# Interface mutations in a minibinder against a group 1 truncated hemoglobin

The target was a group 1 truncated hemoglobin from Pseudomonadota.

Target sequence: MSNALKVLLACTLLAGGCAQSVQSPQSLYAELGGQAGIDRIVDGLLWEIAEDAEIRALFADTDIQRFRNKLAEQLCAVSDGPCVYTGDSMRETHRHLAVTSAQFNRLVDDLIRVMERERIATGAQNALLQRLAAMRGDIVAE

Starting binder sequence: MTEEEFKELRKKAKELYKKFKEENPEKATEKLIELISFFIKSEADYESGKPPPPTLEELKKILE

Predicted complex (target, then binder):
Amino acid sequence: MSNALKVLLACTLLAGGCAQSVQSPQSLYAELGGQAGIDRIVDGLLWEIAEDAEIRALFADTDIQRFRNKLAEQLCAVSDGPCVYTGDSMRETHRHLAVTSAQFNRLVDDLIRVMERERIATGAQNALLQRLAAMRGDIVAE
Amino acid sequence: MTEEEFKELRKKAKELYKKFKEENPEKATEKLIELISFFIKSEADYESGKPPPPTLEELKKILE
């Protein structure tokens, strides 16, 4: 190979490296604030549940540590974060709980209050809620 | 204990937890879980007739 060809290959390799700098839209996980943001959302929801007389009793016999950890995993996975949900399916988790439509809607309202307080962008809130809404049939025991 | 009294107790616990978290960030999540578990269970027990009601002293012990 000629010296001119070797110089051309070196230049193309350097240019190729720079082409990897693509500006992509942030994932929903990043828009929620990553793991730290999800932890703030989940911890805030625990306070909202404790303060919500409409749903507090639903959690009276719940292992709060397990619930907190599994919810954080689920939000991470649902938002396309770097997580694998390791708990029971949403249907299996709620099989023994009689969560009504009213109780589910109350939990959603509480979650929205938390996300507003944490200053999560409205678009990110709506995207998360839309993905969680797909799970409603596995949660609500009509 | 009335719902207003429970609300005041939870409000005080939030203030104590915020201060604890500022001083002990590495333990904050553990203690939040303990506080929330205490509130949910204690209020449910009291509402079902299992006295005594939760107290501020019990909350402070959780945050030690």
């Amino acid at each position: 190979m000629s010296n001119a060809l070797k110089v051309l290959l070196a230049c193309t390799l350097l240019a190729g490296g720079c082409a990897q700098s693509v500006q992509s839209p942030q994932s929903l996980y990043a828009e929620l604030g990553g793991q730290a943001g999800i932890d703030r959302i989940v911890d805030g929801l625990l306070w909202e549940i404790a303060e919500d007389a409409e749903i507090r009793a639903l959690f009276a016999d719940t292992d709060i540590q397990r619930f907190r950890n599994k919810l954080a995993e689920q939000l991470c996975a649902v938002s396309d974060g770097p997580c694998v949900y390791t708990g029971d399916s949403m249907r299996e988790t709620h099989r023994h709980l009689a969560v009504t439509s009213a109780q589910f809607n109350r939990l959603v309202d509480d979650l929205i209050r938390v996300m507003e307080r944490e200053r999560i962008a409205t678009g990110a809130q709506n995207a998360l809620l839309q993905r969680l809404a797909a799970m409603r049939g596995d949660i609500v025991a009509e | 204990m009335t719902e207003e009294e429970f609300k005041e107790l939870r409000k005080k616990a939030k203030e104590l937890y915020k201060k604890f978290k500022e001083e002990n960030p590495e333990k904050a999540t553990e203690k939040l879980i303990e506080l929330i578990s205490f509130f949910i269970k204690s209020e449910a027990d009291y509402e079902s007739g299992k006295p005594p009601p939760p107290t501020l002293e019990e909350l402070k012990k959780i945050l030690e």

All structures and outcomes reported here were computed, and they remain plausible predictions that no experiment has verified.

## The first helix and the charged edge

The first candidate carried Lys14Tyr and Glu43Trp, and its predicted binding outcome, relative to the starting design, was a large loss. On the binder's first helix, Tyr14 still lay against target Trp47 but gave up the salt bridge to Glu51. On the second helix, Trp43 likewise touched target Arg56 without pairing with its charge. Removing both charges together may have been too costly.

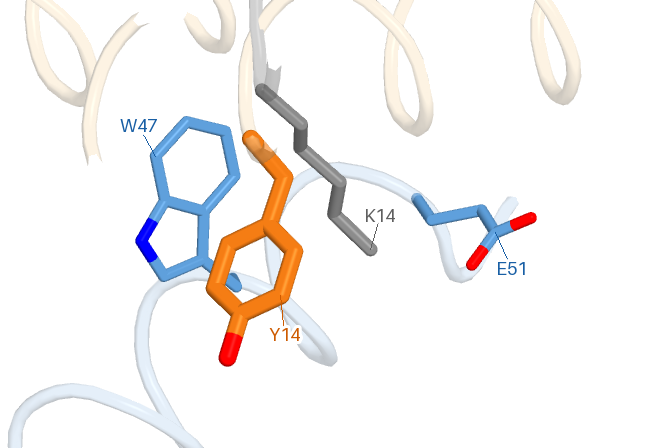
Lys14Tyr, with the old side chain in gray, the new one in orange, and target Trp47 and Glu51 in blue. Throughout, dashed lines are the polar contacts of just the one model drawn; the description keeps to bonds found in a majority of the models.

Glu3Tyr with Arg10Gln left the modelled hold on the target looser than that of the incumbent, still the starting design. Binder residue 3 exchanged a salt bridge with target Arg56 for contact with Ala53, while Gln10 gained a hydrogen bond to the backbone of target Ala50. Binder Lys41 also lost its pairing with target Asp61, so the forfeited salt bridges may have outweighed the new contacts.

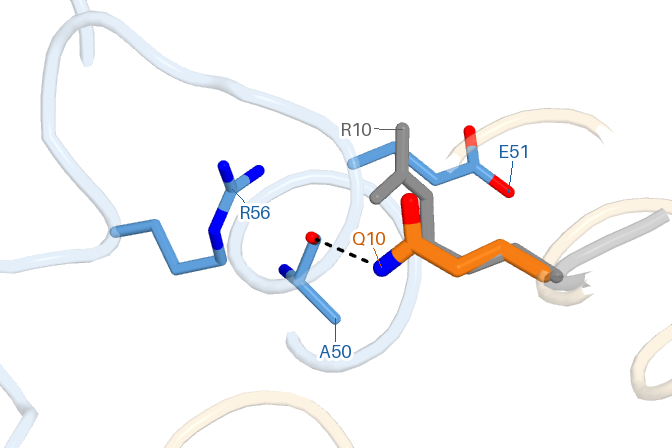
Arg10Gln beside target Ala50, Glu51 and Arg56.

The Arg10Lys and Ile33Ala variant looked, in the prediction, like a better binder and became the incumbent. Binder Lys10 stayed against target Glu51 and added a hydrogen bond to the Ala50 backbone. On the second helix, Ala33 retained contact with target Ile64 and Gln65, while binder Leu32 reached target Leu46 and binder Ile36 reached target Ala50. The smaller side chain may have let this helix settle closer, although neither mutation was tested alone.

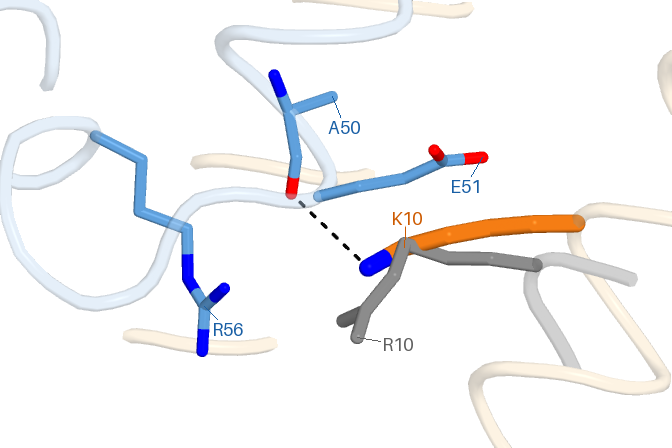
Arg10Lys with target Ala50, Glu51 and Arg56.

Following Lys10Arg, Ala33Phe, Ile40Met and Glu43Met, the complex was predicted to be far less stable. The binder could not be placed reliably, so its new contacts were unknown. In the incumbent, Ile40 had rested on target Ala50, Phe59 and Ala60, and Glu43 had paired with target Arg56. Flexible, uncharged methionines may have served these roles poorly, and phenylalanine may have crowded position 33.

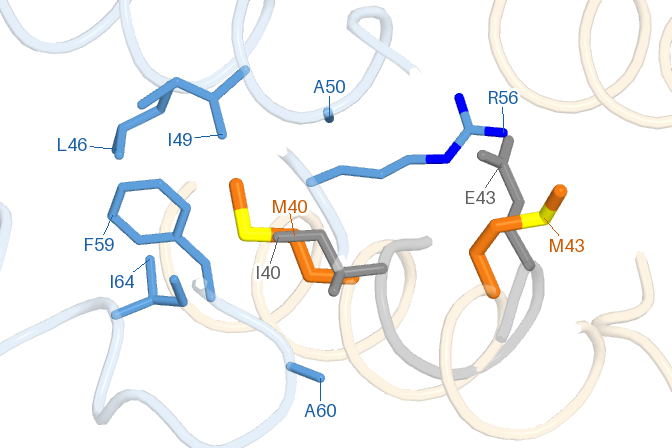
Ile40Met and Glu43Met near target Ala50, Arg56, Phe59 and Ala60.

Lys10Arg, Leu32Ser, Ala33Lys and Glu43Phe were expected to leave the binder much less able to bind than the incumbent. Again, no dependable bound arrangement emerged. Binder Leu32 had covered target Asp43, Leu46 and Trp47, a largely nonpolar surface that a small, polar serine would probably leave exposed, but any of the four mutations could have contributed.

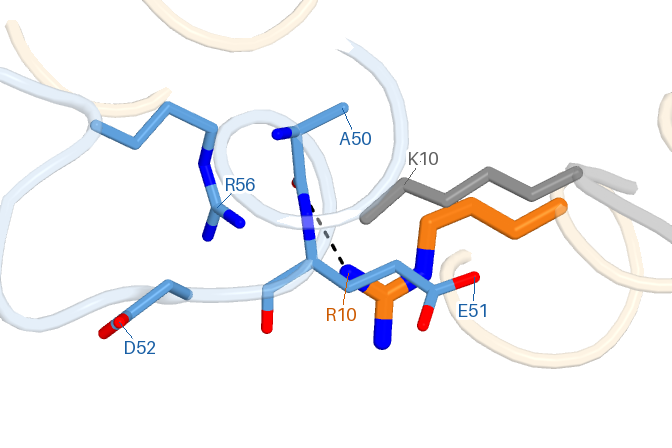
Lys10Arg beside target Ala50, Glu51, Asp52 and Arg56.

## The second helix and the hydrophobic patch

The likely effect of Thr29Ile with Pro51Ser was stronger predicted binding, and both were carried forward. Near the start of the binder's second helix, Ile29 lay against target Arg68 as threonine had, perhaps offering more nonpolar surface to the arginine's aliphatic stem. Binder loop position 51 made no lasting target contact before or after, though an indirect contribution remained possible. The salt bridge from binder Glu3 to target Arg56 also returned.

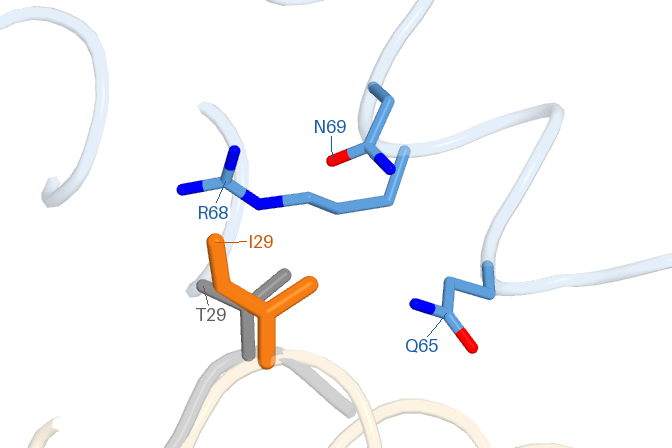
Thr29Ile with target Gln65, Arg68 and Asn69.

For Glu30Val with Ile36Tyr, the computed binding outcome against the new incumbent was a large loss. Binder residue 30 only grazed target Gln65 in either form. Binder Ile36 had sat among target Leu46, Trp47, Ala50 and Ile64, whereas tyrosine left Trp47 and extended to Ile49 and Phe59. Binder Ile40 lost its own contact with target Phe59, suggesting that the larger ring disturbed an already close fit.

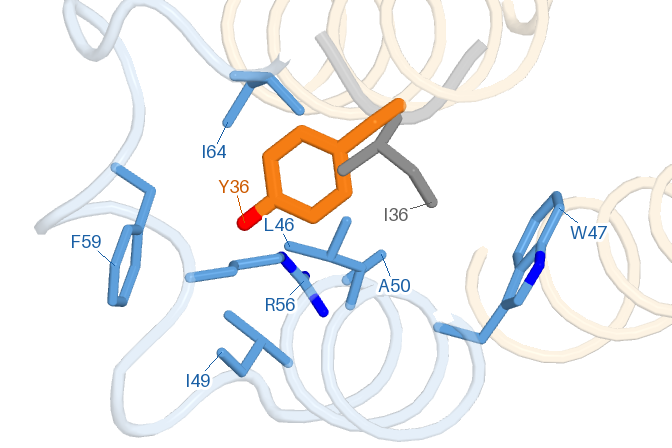
Ile36Tyr among target Leu46, Trp47, Ile49, Ala50, Phe59 and Ile64.

Glu30Trp, Ala33Arg, Leu35Thr and Ile36Val left the predicted grip on the target far looser. No trustworthy geometry was available to explain this. Binder Leu35 and Ile36 had both touched target Trp47, so shortening them plausibly thinned the hydrophobic centre, while arginine added bulk and positive charge near target Arg68.

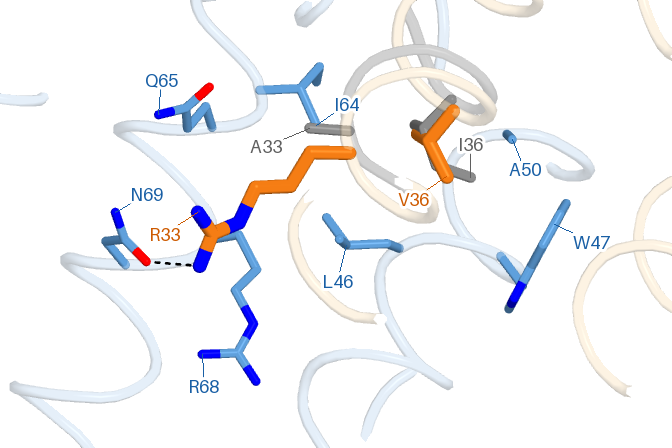
Ile36Val and Ala33Arg near target Leu46, Trp47, Ile64, Gln65 and Arg68.

The Ile36Tyr and Glu47Phe candidate was modelled as a far worse binder than the incumbent. Its position on the target was uncertain, but phenylalanine could not have preserved the salt bridge between binder Glu47 and target Arg56. Tyr36 had now accompanied two large losses, which pointed to a poor fit without isolating it.

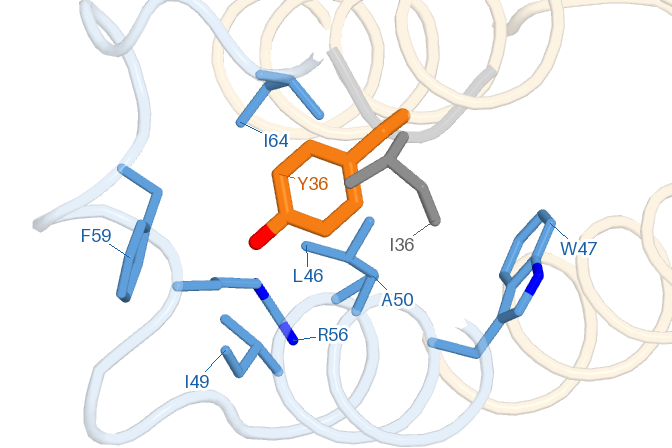
Ile36Tyr with target Leu46, Trp47, Ala50, Arg56, Phe59 and Ile64.

After Glu3Arg and Ala33Asp, the computed complex was less stable. Binder Arg3 lost the glutamate's salt bridge to target Arg56 and found no lasting partner. Binder Asp33 kept the alanine's contacts and paired with target Arg68, but neighbouring binder Leu32 parted from target Leu46. The new ion pair apparently did not repay these losses, possibly because a carboxylate is costly to desolvate beside nonpolar residues.

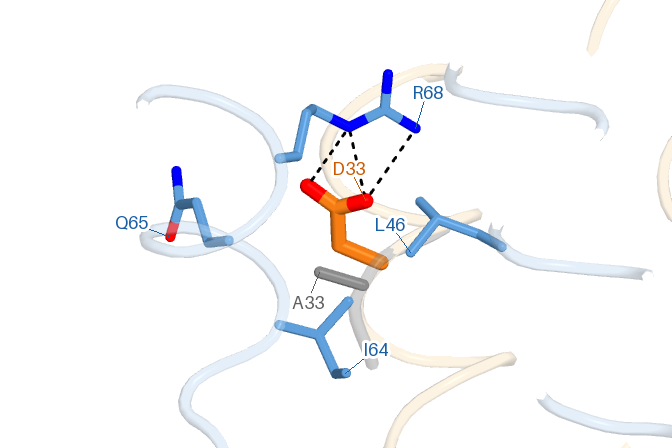
Ala33Asp beside target Leu46, Ile64, Gln65 and Arg68.

Phe39Leu, Ala44Glu, Glu47Gln and Leu59Val were predicted to make the binder better able to bind, and all four entered the incumbent. Where alanine had made no lasting contact, binder Glu44 formed a salt bridge with target Arg56 and lay against Ala57 and Ala60. Binder Gln47 relinquished its predecessor's pairing with that arginine, so the acid had effectively moved one helical turn, perhaps to a better position. Binder Leu39 maintained contact with target Trp47, and Val59, on the third helix, stayed out of the interface. Binder Tyr17 and Lys41 also regained target Trp47 and Asp61, respectively. No single mutation could be credited.

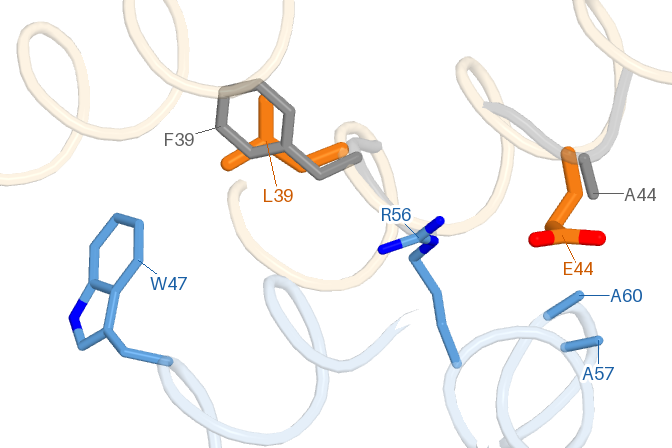
Ala44Glu and Phe39Leu with target Trp47, Arg56, Ala57 and Ala60.

## The rim around target Trp47 and Glu51

Lys10Asn with Glu43Trp made predicted binding neither appreciably stronger nor weaker, and the incumbent was retained. Binder Asn10 touched target Glu51 but lacked the hydrogen bond to Ala50, and Trp43 lay against target Arg56 without a salt bridge. Binder Lys14 and Glu44 also lost their ion pairs. New contacts from binder Glu3 and Phe6 to target Arg56 may have compensated. Tolerance of Trp43 here cast suspicion on Lys14Tyr in the first candidate, although the backgrounds differed.

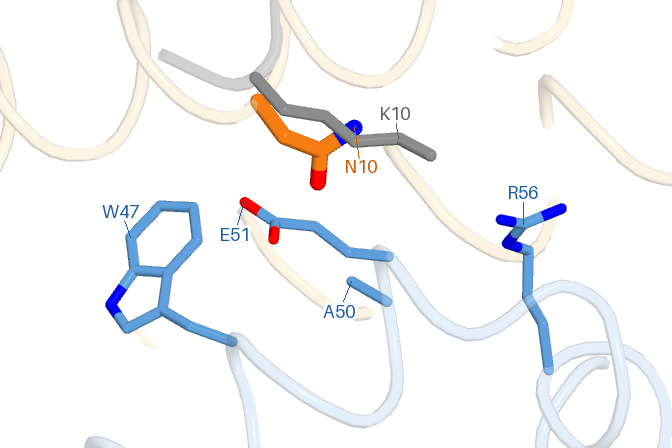
Lys10Asn near target Trp47, Ala50, Glu51 and Arg56.

The computed outcome for Lys10Arg with Glu22Asp was essentially a draw, and neither was kept. Binder Arg10 exchanged the backbone hydrogen bond for packing against target Ala50 and Glu51, and took over the Glu51 salt bridge from binder Lys14. Binder residue 22 made no persistent target contact in either form. Since restoring arginine cost little, the earlier gain from Arg10Lys and Ile33Ala may have owed more to the alanine.

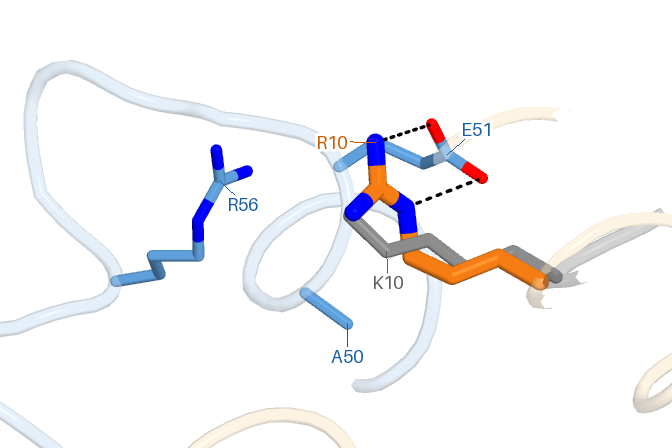
Lys10Arg with target Ala50, Glu51 and Arg56.

Ala13Glu with Lys14Ala greatly loosened the modelled hold on the target. Binder Glu13 stayed against target Trp47, but Ala14 scarcely reached the ring and could not pair with target Glu51. Binder Lys10 also lost its hydrogen bond, and Lys41 its salt bridge. Uncovering the tryptophan while placing an acid beside it probably suited this nonpolar and acidic surface poorly.

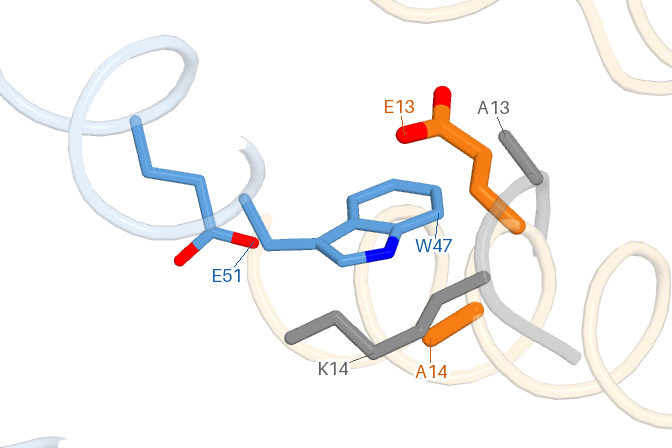
Lys14Ala and Ala13Glu beside target Trp47 and Glu51.

The Lys14Leu and Ala33Met variant appeared, by prediction, to be a much worse binder than the incumbent. Binder Leu14 retained target Trp47 but lost the Glu51 salt bridge. Binder Met33 added contacts with target Leu46 and Arg68, yet binder Leu32 and Tyr17 withdrew from target Leu46 and Trp47, respectively. The methionine may therefore have displaced useful packing, although its effect could not be separated from the loss of lysine.

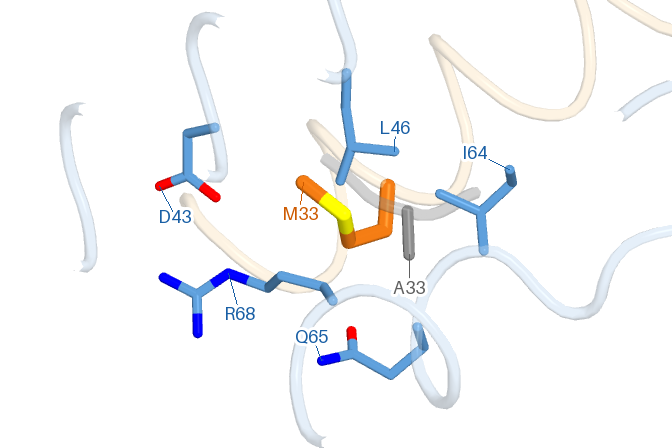
Ala33Met among target Asp43, Leu46, Ile64, Gln65 and Arg68.

Following Lys10Phe, Lys14Tyr, Glu30Ile and Leu39Phe, the complex was expected to be less stable. Binder Phe10 spread over target Trp47, Ala50 and Glu51, and Tyr14 stayed on the tryptophan, but the lysines' hydrogen bond and salt bridge disappeared. Binder Phe39 only brushed the ring that leucine had contacted, and Ile30 remained marginal. With binder Lys41 and Glu44 also unpaired, added aromatic surface seemed an inadequate substitute for the polar contacts.

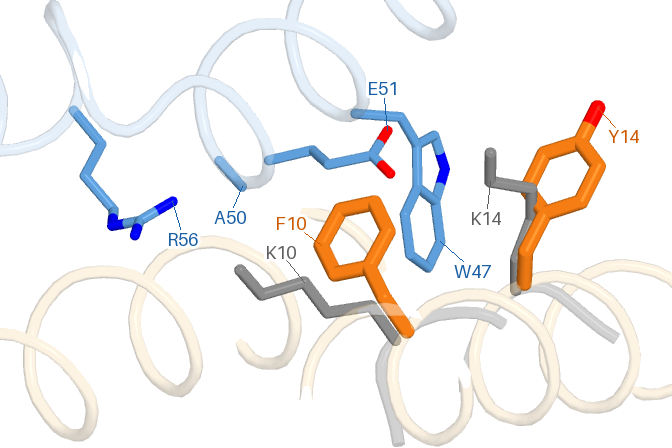
Lys10Phe and Lys14Tyr with target Trp47, Ala50, Glu51 and Arg56.

## The interface as a whole

The best design carried Arg10Lys, Thr29Ile, Ile33Ala, Phe39Leu, Ala44Glu, Glu47Gln, Pro51Ser and Leu59Val. It was predicted to bind far better than the starting design, with a confidently modelled interface.

Final binder sequence: MTEEEFKELKKKAKELYKKFKEENPEKAIEKLAELISFLIKSEEDYQSGKSPPPTLEEVKKILE

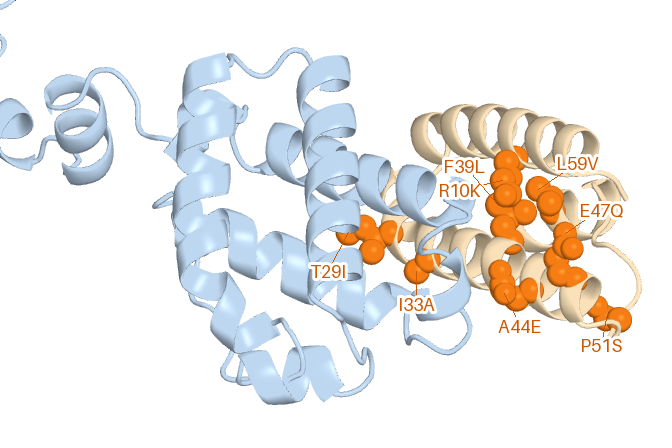
The final complex, with the target in pale blue, the binder in pale orange and side chains that differ from the start as orange spheres.

The predictions favored an aliphatic face on the binder's second helix, with Leu32, Leu35, Ile36, Leu39 and Ile40 covering target Leu46, Trp47, Ala50, Phe59 and Ile64. The preferred designs also had a small residue at position 33 and an isoleucine at 29 against target Arg68. Around this centre they used complementary charges: binder Glu43 and Glu44 for target Arg56, binder Lys41 for target Asp61, and binder Lys14 for target Glu51.

Every candidate that replaced Lys14 fared worse, though none replaced it alone. Its salt bridge could lapse without penalty, so its value may have lain in combining positive charge with a long chain that, alongside binder Ala13 and Tyr17, covered target Trp47. Positions 10 and 43 were more accommodating in some combinations. On the evidence of these grouped mutations, the predictions favored avoiding tyrosine at 36, bulky or charged residues at 33, shortened side chains in the hydrophobic centre, and wholesale exchange of the rim's charges for aromatic rings.